# Nanobody design against a Pseudomonadota 2OG-Fe(II) oxygenase

Target, the 2OG-Fe(II) oxygenase: MPRADGGAPLSLDAERLAQADDDLLNLVVMNLFRPGTINLQKYFADSGAYPYWHCELHPSPEDQGESLHRVVLWTIYLNDKFREGETEFLYQRRKIVPKTGSLLIAPTAFTHTHRGNMPKGGDKYIATSWVLFRRRAAAG

Starting nanobody, numbered sequentially along the chain: QVQLQESGGGLVQAGGSLRLSCAASGNFSISNGMGWYRQAPGKEREFVAAIEPGGLTHYADSVKGRFTISRDNAKNTVYLQMNSLKPEDTAVYYCASIHGSYWGQGTQVTVSS

Predicted starting complex, target first:
């Protein structure tokens, strides 16, 4: 690859810059965020629900501030052979209809207050968790 | 085998108090979150109270200020303290996991006027 002044192709230099950007991105991700424990949840047909409006980012009295580190909620719908069973967002005025294998990603703050409506005629299964800020020791 | 067993129901006069207990056994921890629901004859089952894994509590408007959900993680038991009971609180009370995957058999609460 030529290194002539003023006319040098940037493909090798571009590869070095892309690698540097990737390394910086990896450093940022590894230093800022951590995954939450993945929960597998079953909602029994015609009885299971998460019926009150809630958000994920809130103070909790017993978790030493852990819930205040929640950045993103994610949910994977594991099945869809049922009616209703939507994830409903209050302020967005939306019901997200479960489809097997689809992924929901949402902010955790009160602006995305939501609830889980009752599935009808079939059990509902989801995998769900958060992405959180890391809790850092000093000099973070 | 997850089993939820309610106790503490009974007959009480209006204005009185009752404390319901729900003991969980098997491969289930109440620290995962629990709730109380109730169903009166001829009505749909309704949400009463919930306690989330981090201890945050939620209440139906009809019971706020009168009912208190609490738990003892060491005994794997959740409680519902019901004060200032009214005849409209008459129902079968069920404890359940917070997402409704496991339910108890229910305990009758009857409030006489």

All structures and binding outcomes here are computed predictions, with no experimental measurements behind them.

## CDR2 and the target's Y50–E62 stretch

With G55Y, predicted binding weakened sharply relative to the starting nanobody, the initial incumbent. G55, in CDR2, had only grazed target P61 and E62, and the tyrosine variant could not be placed reliably on the target. Glycine may have allowed a backbone turn or a close approach that tyrosine did not.

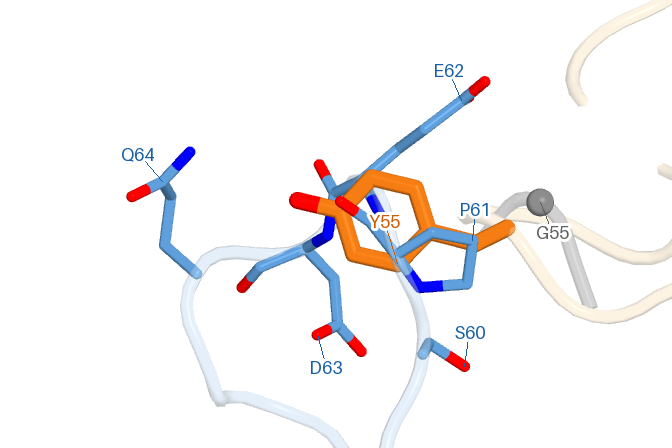
G55Y laid onto the earlier design's pose near target S60–Q64, with the old side chain gray, the new one orange and target residues blue. Each close-up shows one of several predicted models, with close polar atoms joined by dashes; the text follows the consensus of the predictions, so the two can differ.

Predicted binding, given H58R, dropped steeply. The binder's H58 had rested against target Y52, whereas the arginine variant had no trustworthy pose. A long, flexible, charged side chain was probably a poor substitute for a compact ring on this aromatic surface.

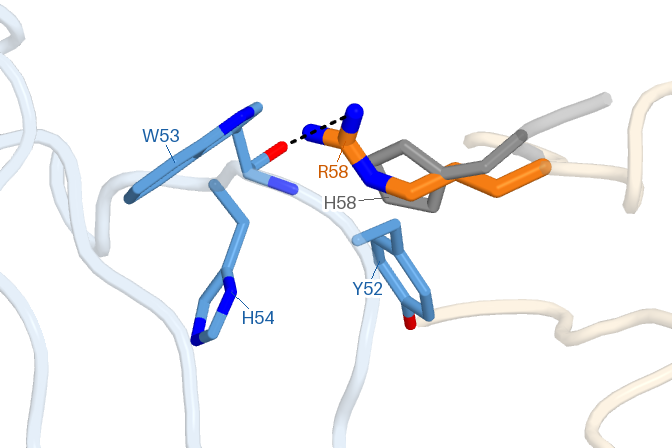
H58R beside target Y52, W53 and H54.

For L56Y, the computed call was better. Both leucine and tyrosine lay against target H58, but a flat ring plausibly offered that histidine a broader surface. The binder's own H58 also gained contact with target H54. L56Y was carried forward.

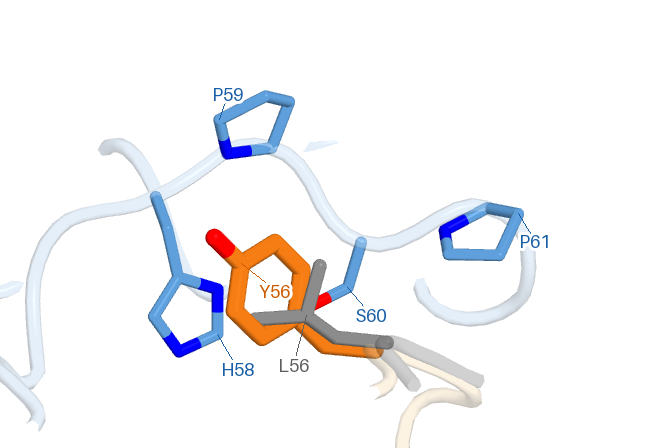
L56Y beside target H58, P59, S60 and P61.

With H58Y, the binder appeared to bind more tightly in the model. Tyrosine kept the histidine's contacts with target Y52 and H54 and added a hydrogen bond to the backbone of target C55, presumably through the longer reach of its hydroxyl. Binder Y56 gained contact with target P59, while framework F47 lost its contact with target P51. H58Y joined L56Y in the incumbent.

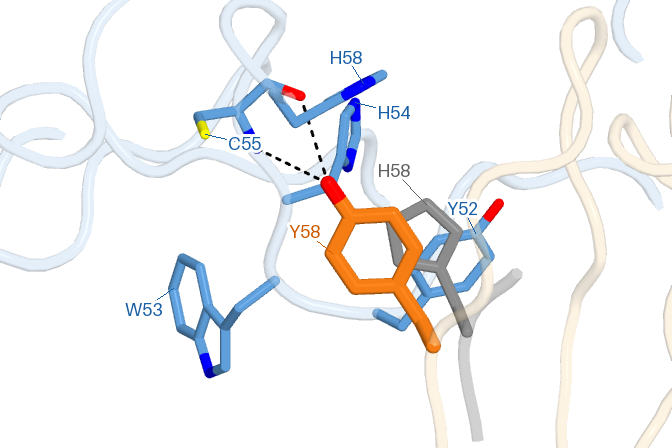
H58Y beside target Y52–C55 and H58.

In the E52A variant, predicted recognition of the target was far poorer than in the incumbent. Binder E52 had hydrogen-bonded to target Y50 and Y52 and lain against the latter, while alanine made no lasting contact. Binder Y56 also lost target P59 and S60, and binder Y58 lost its bond to C55. A hydrogen bond gained between binder H99 and target Q41 did not compensate. The glutamate, a good acceptor for tyrosine hydroxyls, seemed to hold the rest of CDR2 in place.

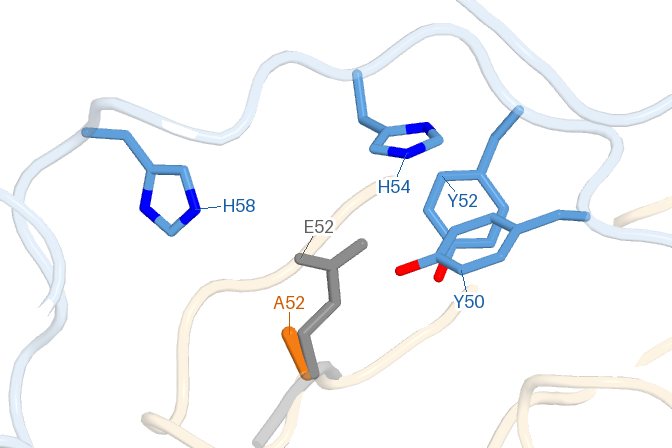
E52A among target Y50, Y52, H54 and H58.

The E52Y variant was expected to show much weaker binding than the incumbent. It traded the same hydrogen-bonding glutamate for a ring and yielded no dependable pose. Since both a small and a large replacement fared badly, the site probably called for the carboxylate's particular reach and chemistry. E52 stayed.

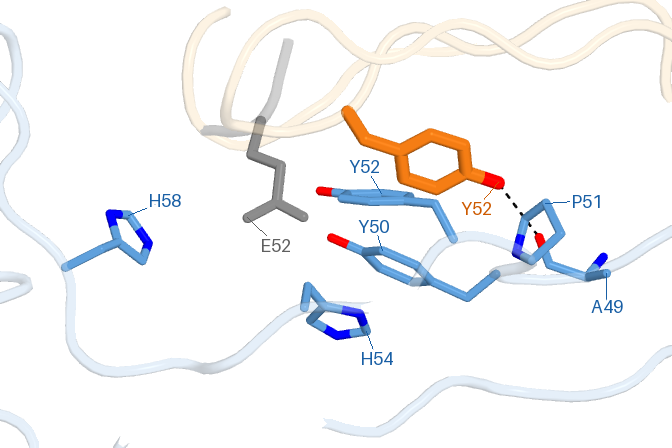
E52Y among target A49–Y52, H54 and H58.

With G55H, modelled binding fell a long way. The glycine's light touch on target P61 and E62 gave way to no persistent contact. Neighbouring G54 exchanged its backbone-to-backbone hydrogen bond with target E62 for another bond to that residue, binder Y56 left S60, and binder Y58 lost its bond to C55. Framework E44 gained a salt bridge to target K120 and F47 regained P51, but these apparently could not offset a disturbed CDR2.

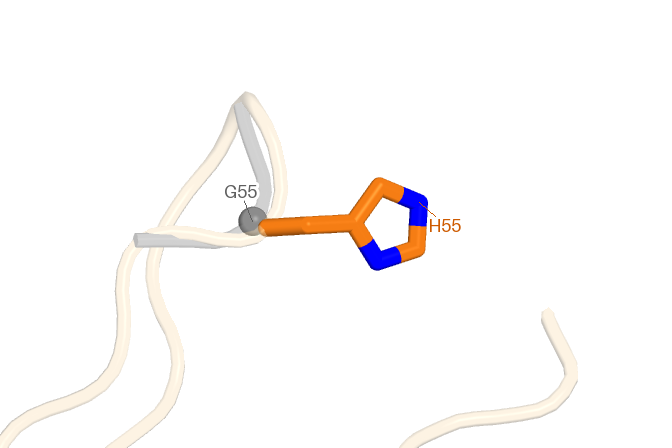
G55H, with the old binder laid onto the new pose and no target residue near enough to draw.

Computed binding, given G55P, dropped heavily. Proline still brushed target E62, but the backbone pairing of binder G54 with E62 disappeared, along with the Y56 contact to target S60 and the Y58 bond to C55. The same framework contacts appeared as with histidine, and binder Y56 bonded to the backbone of target P59. Proline restricts the backbone severely, so the result fitted a turn that relied on glycine's freedom.

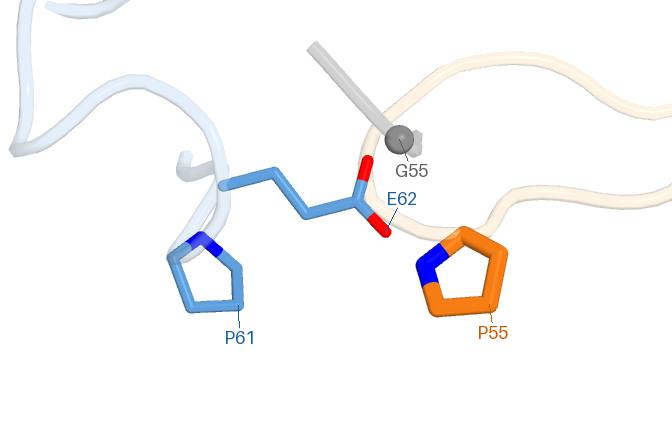
G55P beside target P61 and E62.

For Y56F, the prediction was essentially no difference. Phenylalanine kept the contacts with target H58 and P59 and gave up the one with S60. The ring therefore seemed to matter more than the hydroxyl, and the incumbent retained Y56.

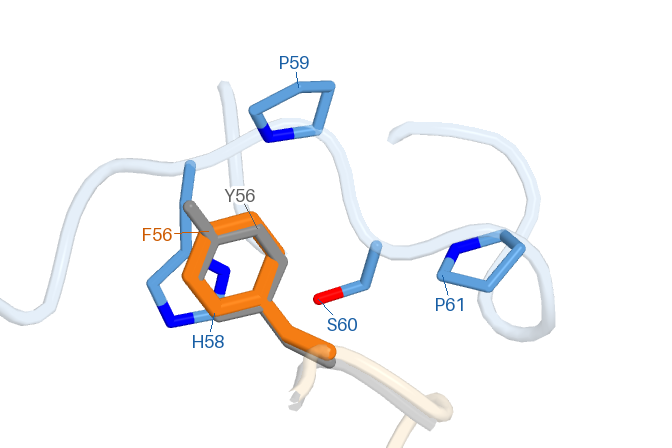
Y56F beside target H58, P59, S60 and P61.

## CDR3 and the target's K42–P51 stretch

With G100T, the modelled binder appeared to hold the target more tightly. G100, in CDR3, had only skimmed target S47, G48 and A49. Threonine hydrogen-bonded to the backbone of S47 and A49 and nestled against P51. Its hydroxyl and methyl likely suited a loop offering exposed backbone next to a nonpolar proline. G100T was kept.

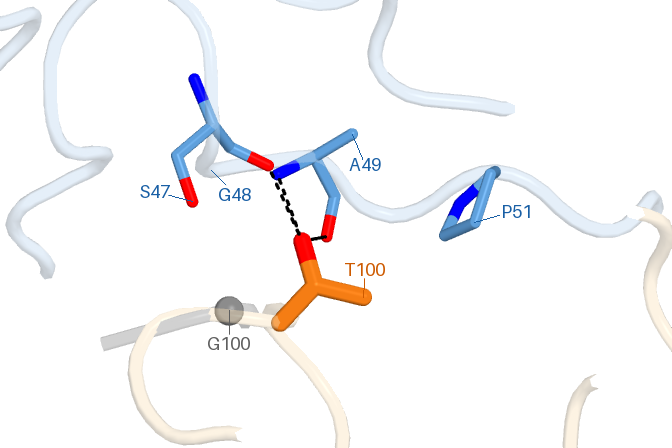
G100T beside target S47, G48, A49 and P51.

In the S101N variant, computed recognition improved over the incumbent. Serine had simply lain against target F44. Asparagine preserved that contact and added hydrogen bonds to the backbone of target K42 and F44, probably because its amide reached farther and could both donate and accept. Binder Y102 also settled against F44. S101N was carried forward.

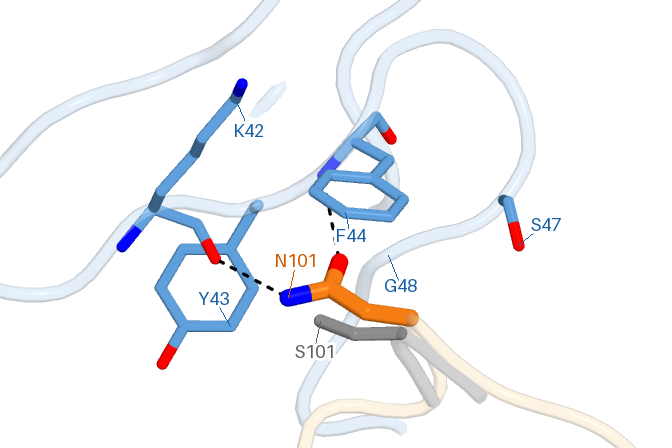
S101N beside target K42–F44, S47 and G48.

## Aromatic positions in CDR2 and CDR3

The Y58W variant was predicted to bind far more weakly than the incumbent. Tryptophan touched more of the target, adding C55 and H58 to Y52 and H54, but it lacked the tyrosine's hydrogen bond to the C55 backbone. Histidine had also lacked that bond, so the larger ring may have fitted poorly as well. Broader contact did not make a better design.

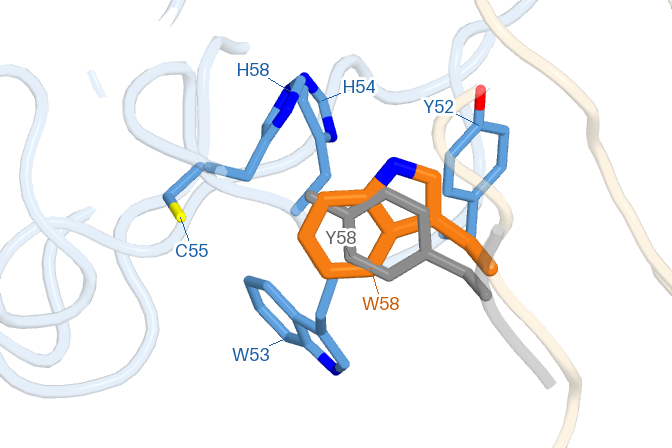
Y58W beside target Y52–C55 and H58.

With Y102R, predicted binding weakened greatly. Binder Y102 had leaned on target F44, and arginine found no stable partner. The loss suggested that ring-to-ring contact mattered at this exposed phenylalanine, so Y102 remained.

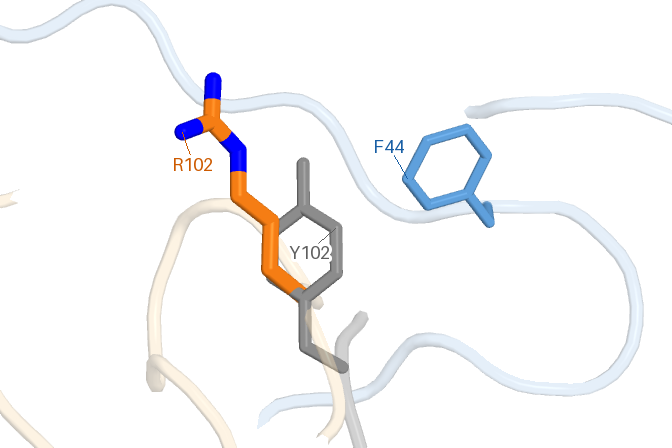
Y102R beside target F44.

## Position 55 in CDR2 and position 99 in CDR3

Modelled binding, given G55E, dropped sharply. Where glycine had just reached target P61 and E62, glutamate put a negative charge near E62, and the pose shifted. The binder lost its G54 backbone pairing with E62, its Y56 contact with S60 and its Y37 contact with P51. Framework Y37, E44 and R45 instead engaged the target's A49 backbone, K120 and S47, respectively. Repulsion may have contributed, but uncharged replacements had fared badly too, which pointed to the loss of glycine itself.

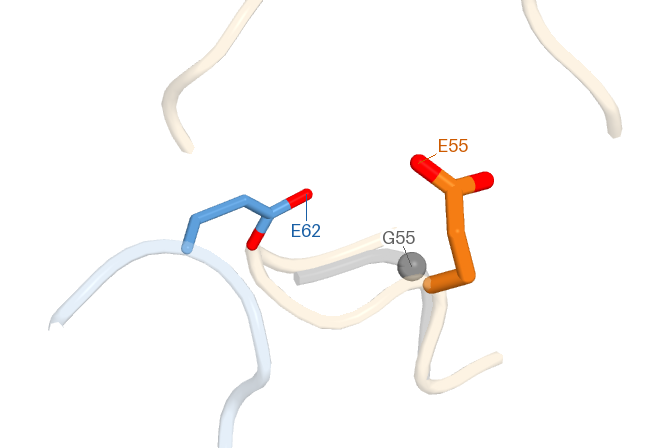
G55E near target E62, with the old binder laid onto the new pose.

For H99S, the computed call was about the same. Binder H99 had lain against target Q41, Y43 and Y50. Serine kept only Y43 among these, but preserved the backbone-to-backbone hydrogen bond with target A49. That main-chain bond may have mattered more than the ring. The incumbent kept H99.

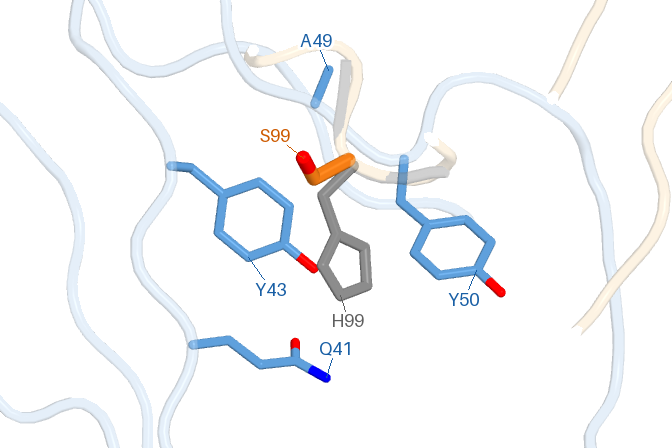
H99S among target Q41, Y43, A49 and Y50.

With G55V, the binder appeared to bind much less tightly in the prediction. Valine lost the glycine's faint contact with target P61 and E62, and the other gains and losses matched those of G55E, including the broken pairing of binder G54 with target E62. A neutral side chain thus reproduced the disruption, supporting the inference that this turn needed glycine.

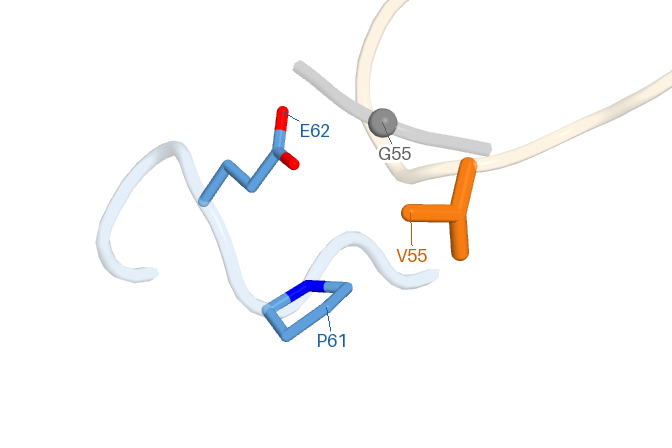
G55V beside target P61 and E62.

## The complex and the target's preferences

The best design carried L56Y, H58Y, G100T and S101N. It was predicted to bind far better than the starting nanobody, with a confidently modelled interface.

Final sequence: QVQLQESGGGLVQAGGSLRLSCAASGNFSISNGMGWYRQAPGKEREFVAAIEPGGYTYYADSVKGRFTISRDNAKNTVYLQMNSLKPEDTAVYYCASIHTNYWGQGTQVTVSS

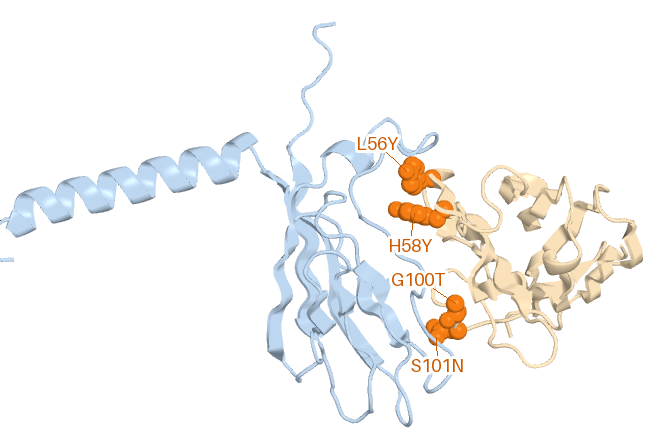
The whole final complex, with the target pale blue, the binder pale orange and side chains that differ from the start as orange spheres.

In CDR2, the predictions favored glutamate at 52 to hydrogen-bond with target Y50 and Y52, and glycine at 55, next to the G54 backbone pairing with target E62. They favored an aromatic ring at 56, tyrosine or phenylalanine, against target H58 and P59. At 58 they preferred tyrosine, which covered target Y52 and H54 while bonding to the C55 backbone.

In CDR3, they favored short polar side chains that reached the target's backbone: threonine at 100 for S47 and A49, and asparagine at 101 for K42 and F44. Tyrosine at 102 supplied a ring against target F44, while position 99 accepted histidine or serine with its backbone bond to target A49 intact.

Several untested binder positions completed the modelled interface: Y37 against target P51, F47 and A50 against target Y52, I98 against target Y50 and Y52, and R71 in a salt bridge with target E62.

The predictions argued against replacing the binder's G55 or E52, against arginine at 58 or 102, and against enlarging position 58 to tryptophan. New framework contacts never made up for a disrupted CDR2.